# Nanobody substitutions at the interface with a peptidyl-prolyl cis-trans isomerase

Target, peptidyl-prolyl cis-trans isomerase: MNGMKVETLKQGSGEESKNGDTVNVHYTGTLEDGTKFDSSVDRNQPFSFTLGAGQVIKGWDLGVLGMKIGEKRKLTIPSDLGYGSTGTPGGPIPPNATLIFEVELLGINN

Starting nanobody, numbered sequentially along the chain: QVQLQESGGGLVQAGGSLRLTCALSERISSLYAVGWFRQPPGKEREFVASLNVSSGSTHYTDSVKGRFTISRDNAENTLYLQMNSLKTEDTAVYYCAAVKEFRGPSLNLFDYWGQGTQVTVSS

Predicted structure:
């Protein structure tokens, strides 16, 4: 639904993340051509956000929902669930870009 | 915390020029990107220009391309917007803004904003 592809790369265990949780993740984002535009792994610093709160692109609020700790997903996010026709002026995301993220859930409310 | 302060706004006749200045509390070289936005009367804030710090790439909204130039002076820790051939539709409060770190899933890319400087272009 919504054109987003979600693939489980690694199984997790325990409770599932839900809307309202503060989640901690590692991620790597690439464009369709393989160009890496960002990675929390490269910074050696996990990324935290409140799930379902609109702090991130919609594809992330949808794609991280229901992950278990240790789970890794590949999200292929069409532009209307990403940065749309605007992209990120001054940043690395061009207009109408499909985004590919590998996201690993590290913690919930920690 | 990045603090930004704009100056150089004012009243100018159509066809004229202004240079806006933005003083930053951090070295521009420590930032990911810097840029200018504007809010015309009764409208939402809109993108004007940006500069990617590492690549030096600049980006402009179509309506200002060829007339506005974003530039920087690292020694003075200052961002500029040179505005030439000004039109009445350029009337707005102009804001400088910065991205300290790009975090690819985030929606709020420009995290730091100045308080704005008024530019009024009269016919």
């Amino acid at each position: 639904m919504n054109g987003m592809k979600v693939e489980t790369l690694k199984q997790g265990s325990g409770e599932e993340s839900k809307n309202g949780d503060t989640v901690n993740v590692h991620y790597t984002g690439t464009l369709e051509d393989g160009t890496k535009f960002d990675s929390s792994v490269d910074r050696n610093q996990p990324f935290s956000f409140t799930l379902g709160a609109g702090q991130v692109i919609k594809g992330w609020d949808l794609g991280v929902l229901g992950m278990k700790i240790g789970e890794k997903r590949k999200l292929t996010i069409p532009s209307d669930l990403g940065y749309g026709s605007t992209g990120t002026p001054g940043g690395p995301i061009p207009p109408n870009a499909t985004l590919i993220f590998e996201v690993e859930l590290l913690g919930i409310n920690n | 915390q990045v603090q930004l302060q704009e100056s150089g706004g004012g009243l100018v006749q159509a066809g004229g020029s202004l240079r806006l200045t933005c003083a930053l509390s951090e070295r521009i070289s420590s930032l990911y990107a810097v840029g200018w936005f504007r809010q015309p009367p009764g409208k939402e804030r809109e993108f004007v220009a940006s500069l990617n710090v590492s690549s030096g790439s600049t980006h402009y909204t179509d309506s200002v391309k060829g007339r506005f130039t974003i530039s920087r002076d690292n020694a003075e820790n200052t961002l500029y917007l040179q505005m030439n051939s000004l039109k009445t539709e350029d009337t707005a409060v102009y804001y400088c803004a910065a991205v300290k770190e790009f975090r690819g899933p985030s929606l709020n890319l420009f995290d730091y904003w100045g308080q704005g400087t008024q530019v009024t272009v009269s016919s």

All structures and binding outcomes described here were computed from modeled complexes, and none was measured.

## The middle of CDR3

The first trial made L107D in the binder's CDR3. Leu107 lay against target Gln55, Val56, Ile57 and Tyr83, with a backbone hydrogen bond to Gln55. The substitution was predicted to diminish binding relative to the starting design, which remained the baseline. The variant could not be placed reliably on the target, probably because a carboxylate is costly to bury against a largely nonpolar patch.

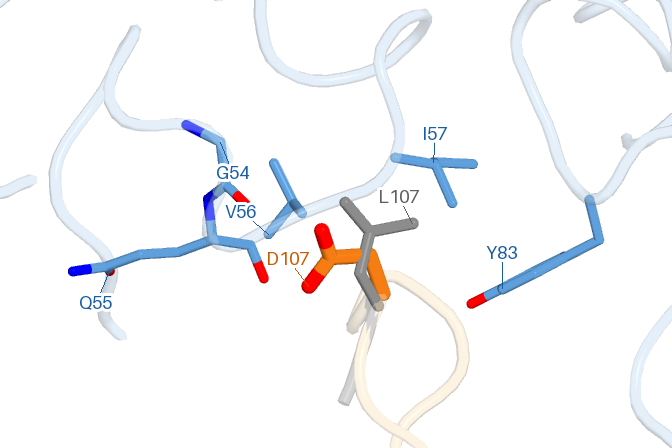
L107D near target Gln55, Val56, Ile57 and Tyr83, with the old side chain in gray, the new one in orange and target residues in blue. Only one of the repeated predictions is pictured each time, with dashes for its possible hydrogen bonds; the text goes by what most predictions agree on, which may be fewer bonds.

S106I altered the neighboring serine, whose backbone formed a hydrogen bond with target Tyr83. This variant came out ahead in the prediction and became the baseline. Ile106 kept that bond and added packing against target Phe47, although binder Leu107 no longer packed against Gln55. Covering an aromatic ring with a branched hydrocarbon side chain likely accounted for the gain.

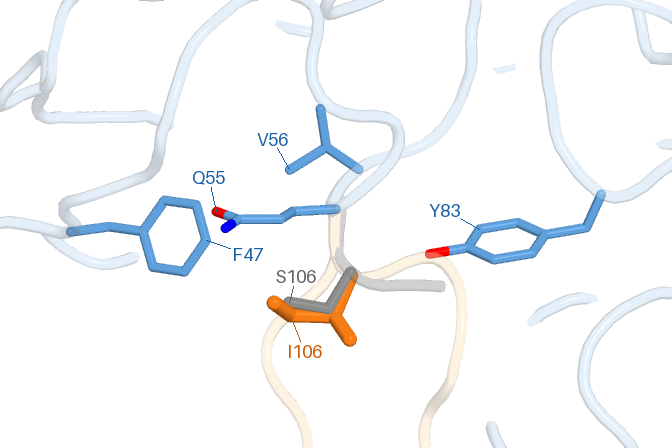
S106I with target Phe47, Gln55, Val56 and Tyr83.

G104H placed a side chain on a glycine whose backbone was hydrogen-bonded to target Tyr27, Asp38 and Tyr83. The result was a far poorer predicted binder, with no dependable bound arrangement. A side chain may crowd this site or disfavor a backbone shape that glycine adopts easily.

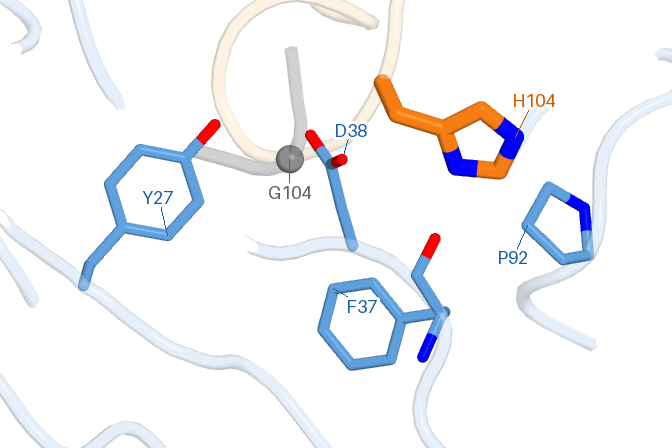
G104H with target Tyr27, Phe37, Asp38 and Pro92.

## Around the target's Thr88–Pro92 loop

In CDR2, S50D replaced a serine that donated a hydrogen bond to the backbone of target Gly90. The variant came out behind in the prediction. Asp50 still made a hydrogen bond there and also touched target Pro89, while binder His59 lost its contact with that proline. The loop has no charged side chains, so the cost of partly burying an acid plausibly went unpaid.

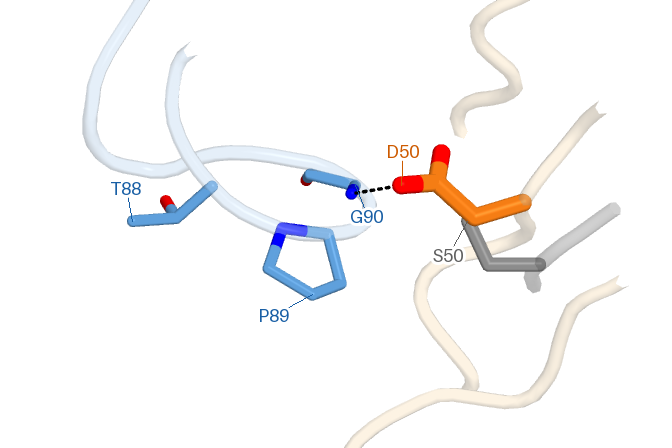
S50D with target Thr88, Pro89 and Gly90.

L109A shortened a CDR3 leucine that rested on target Thr88. It was predicted to diminish binding sharply, and the modeled complex became uncertain. Alanine probably could not reach the threonine, and the leucine may also have braced CDR3 itself.

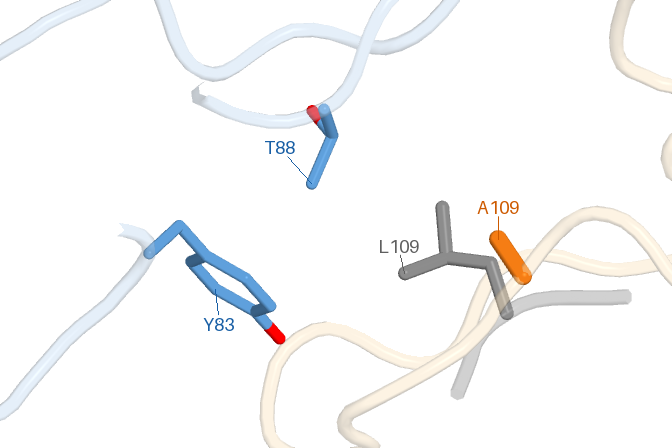
L109A with target Tyr83 and Thr88.

N52T changed a CDR2 asparagine that both packed against target Gly90 and hydrogen-bonded to its backbone. Predicted binding was essentially unchanged, and Asn52 was kept. Threonine preserved the hydrogen bond without the packing, suggesting that the packing contributed little.

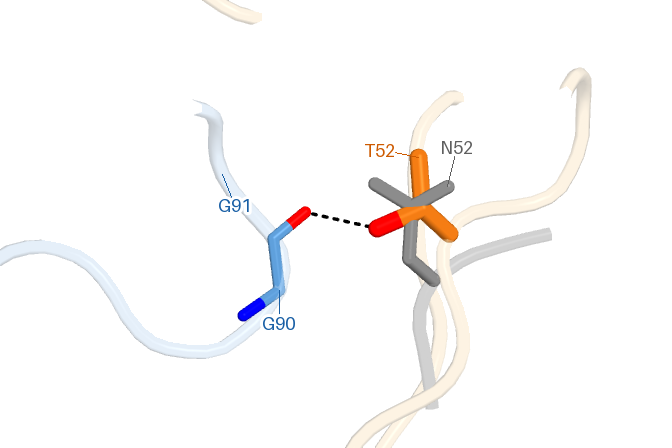
N52T with target Gly90 and Gly91.

N52R put a long, positively charged side chain in place of the same Gly90-contacting asparagine. The variant finished level with the baseline in the prediction and was not adopted. Arg52 merely grazed target Gly90, Gly91 and Pro92, so even the hydrogen bond appeared dispensable.

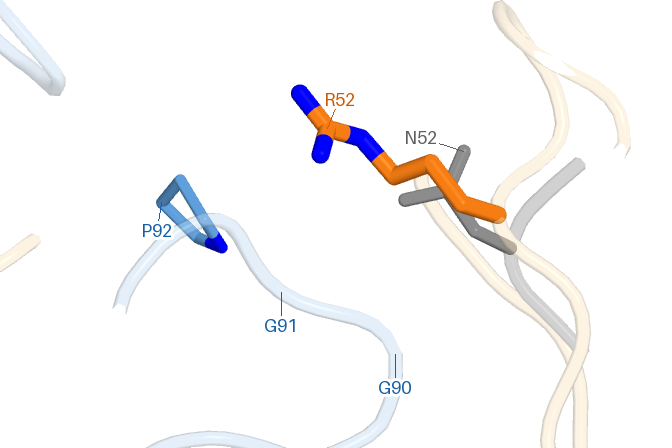
N52R with target Gly90, Gly91 and Pro92.

In CDR1, Y32D exchanged a tyrosine lying against target Gly91 for a small acid. This design fell far behind in the prediction and had no well-defined position on the target. Glycine leaves its backbone exposed for a flat ring to cover, which aspartate probably could not do.

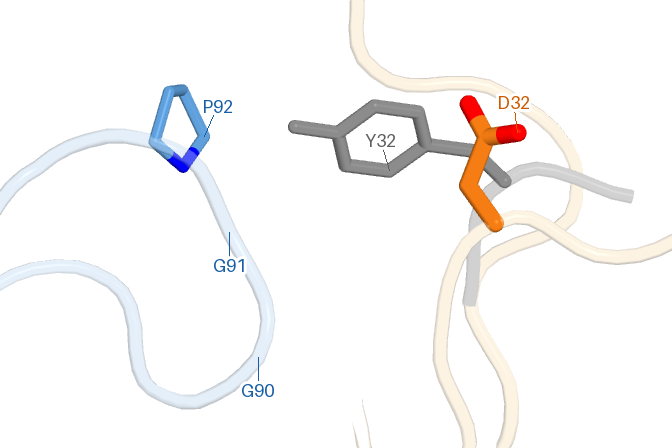
Y32D with target Gly90, Gly91 and Pro92.

## CDR3 in the target's aromatic pocket

P105I replaced a proline seated among target Tyr27, Phe47, Val56 and Trp60, with a backbone hydrogen bond to Ile57. Isoleucine made a much poorer predicted binder, for which no trustworthy complex emerged. Nonpolar character was evidently not enough. The proline's compact ring probably both fitted the pocket and fixed the turn of CDR3, as would suit an enzyme that acts on prolyl bonds.

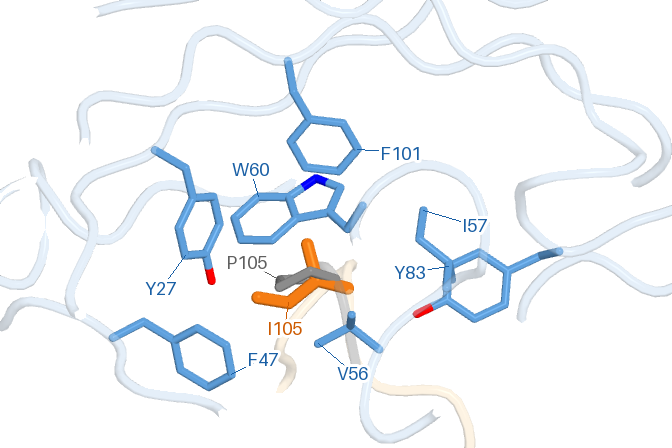
P105I with target Tyr27, Phe47, Val56, Ile57, Trp60 and Phe101.

G104Y returned to the glycine whose backbone bonded to target Tyr27, Asp38 and Tyr83. The substitution was predicted to diminish binding. Tyr104 kept the bonds to Asp38 and Tyr83 and packed against target Phe37, Asp38, Thr88, Pro92 and Ile93, but the Tyr27 bond disappeared. Binder Phe102 also lost target Phe37, and binder Tyr32 and Asn52 lost packing on Gly91 and Gly90. The ring seemed to gain contacts by displacing its neighbors. Tyrosine fared less badly than the smaller histidine, perhaps because its packing partly compensated.

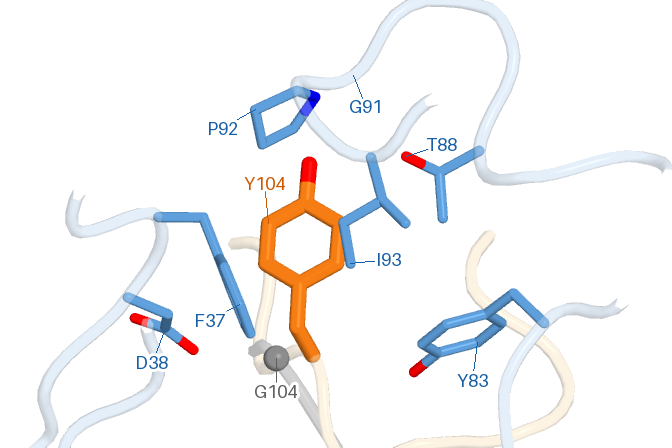
G104Y with target Phe37, Asp38, Tyr83, Thr88, Pro92 and Ile93.

## Contacts flanking the pocket

S50A removed the hydroxyl through which binder Ser50 bonded to the target's Gly90 backbone. The variant was a better predicted binder and was carried forward, together with S106I, as the baseline. Ala50 packed against target Pro89, and binder His59 gained contact with Gly90. Binder Arg103 also came to lie against target Arg43, despite their like charges. Taken with S50D, this suggested that a small nonpolar group beside the proline was worth more than the hydrogen bond.

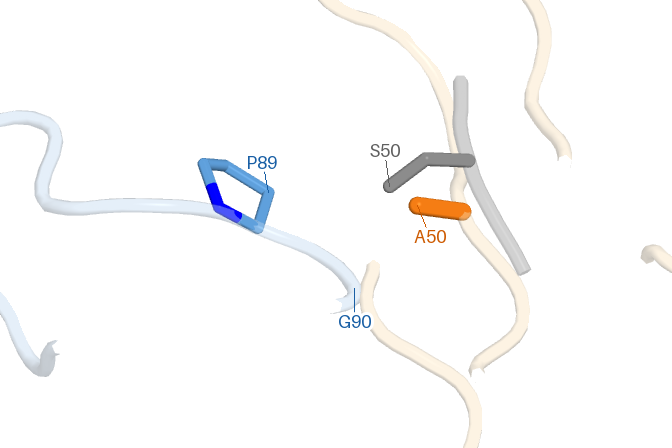
S50A with target Pro89 and Gly90.

L107F enlarged the leucine that packed against target Val56 and Ile57 and shared a backbone hydrogen bond with Gln55. It came out behind in the prediction. Phe107 retained all of these interactions, so the contacts did not explain the loss. With aspartate also disfavored, the site may need leucine's shape as well as its nonpolar character.

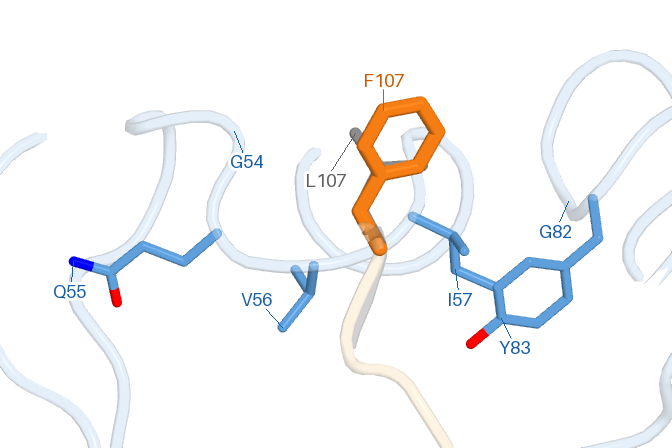
L107F with target Gln55, Val56, Ile57 and Tyr83.

Y32W widened the CDR1 ring, which in this baseline touched target Gly91 and Pro92. Tryptophan gave a poorer predicted binder. It kept both contacts and reached Gly90, but binder Arg103 lost its packing against target Phe47. The extra bulk may have shifted the binder's seating, although an aromatic ring was still less damaging here than aspartate had been.

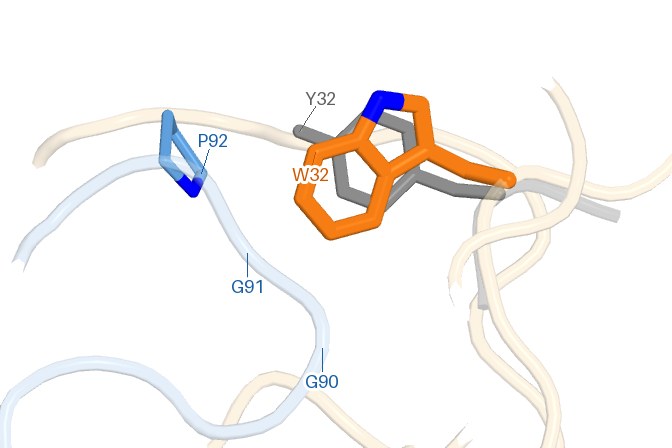
Y32W with target Gly90, Gly91 and Pro92.

## The start of CDR3

E101Y changed a glutamate that had no persistent contact with the target. The prediction showed no appreciable change, and the baseline stood. Tyr101 likewise made no lasting contact, while binder Phe102 gained target Thr88 and binder His59 lost Gly90. This side chain probably lay too far from the target to matter much.

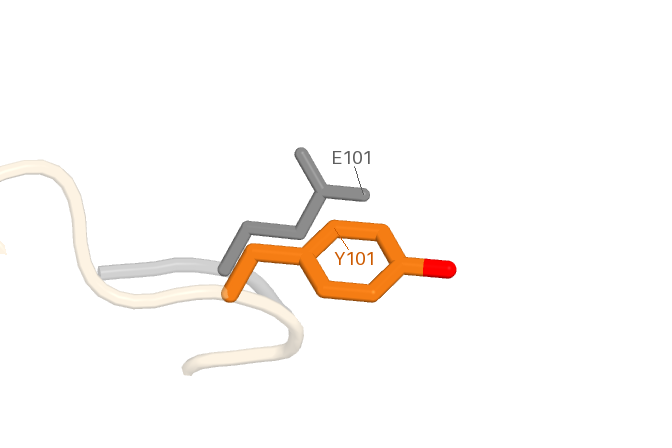
E101Y, with no target residue near enough to be drawn.

V99Y replaced a valine that also lacked any stable contact with the target. The substitution was predicted to boost binding greatly and entered the baseline. Tyr99 hydrogen-bonded to the backbone of target Pro89 and Gly91, and binder Phe102 gained packing against Thr88 and Ile93. Binder Tyr32, His59 and Arg103 lost contacts with target Gly91, Gly90 and Phe47, respectively. Tyrosine's length apparently carried a hydroxyl to backbone groups beyond the reach of valine.

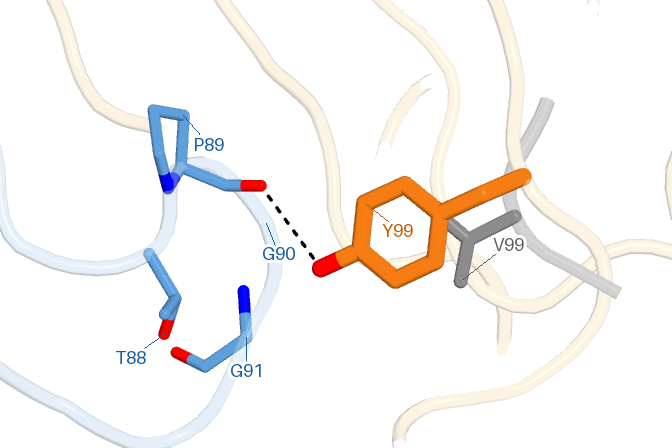
V99Y with target Thr88, Pro89, Gly90 and Gly91.

Y99F kept the ring but removed the hydroxyl from the tyrosine bonded to target Pro89 and Gly91. The variant came out behind the baseline in the prediction. Phe99 made neither hydrogen bond and only brushed target Gly91 and Pro92, which pointed to the hydroxyl as an important part of tyrosine's advantage.

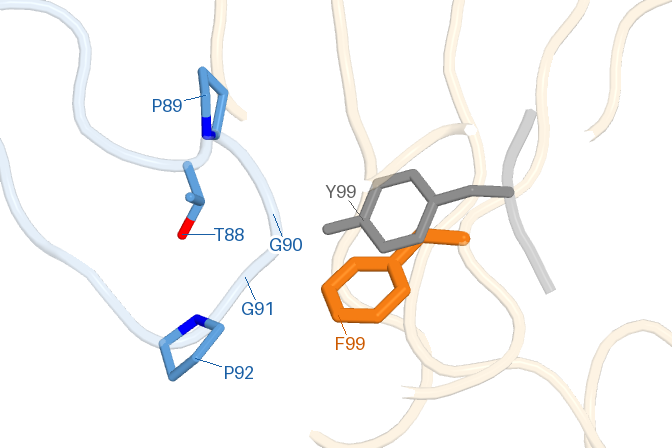
Y99F with target Thr88, Pro89, Gly90, Gly91 and Pro92.

## The complete interface

The best design overall carried S50A+V99Y+S106I. It was a far better predicted binder than the starting nanobody, and its interface was modeled with confidence.

Final nanobody: QVQLQESGGGLVQAGGSLRLTCALSERISSLYAVGWFRQPPGKEREFVAALNVSSGSTHYTDSVKGRFTISRDNAENTLYLQMNSLKTEDTAVYYCAAYKEFRGPILNLFDYWGQGTQVTVSS

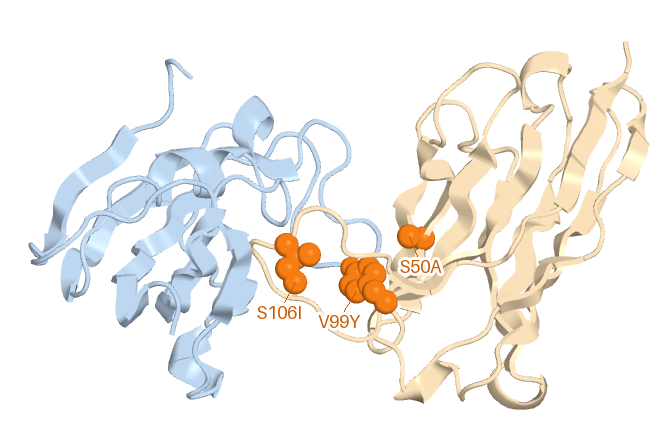
The final complex, with the target in pale blue, the binder in pale orange and the side chains that differ from the start as orange spheres.

The predictions favored a CDR3 that fitted the target's aromatic pocket closely. They called for glycine at binder position 104, with its backbone bonded to target Asp38 and Tyr83, and proline at 105, among target Tyr27, Phe47, Val56 and Trp60. Aliphatic side chains were preferred nearby: binder Ile106 against target Phe47, Leu107 against Val56 and Ile57, and Leu109 against Thr88. Binder Phe102 also packed extensively, but was never varied.

Along the target's Thr88–Pro92 loop, the predictions favored a small nonpolar residue at binder position 50, tyrosine at 32, and a tyrosine at 99 whose hydroxyl could reach the loop's backbone. Positions 52 and 101 tolerated the substitutions tried, without benefit.

The changes to avoid, as modeled, were aspartate at binder positions 32, 50 or 107, larger rings at 32 or 107, bulky side chains at 104, and loss of the Pro105 ring, the Leu109 side chain or the Tyr99 hydroxyl. Added contacts did not by themselves improve predicted binding, and were most useful when they suited the local chemistry without crowding neighboring residues.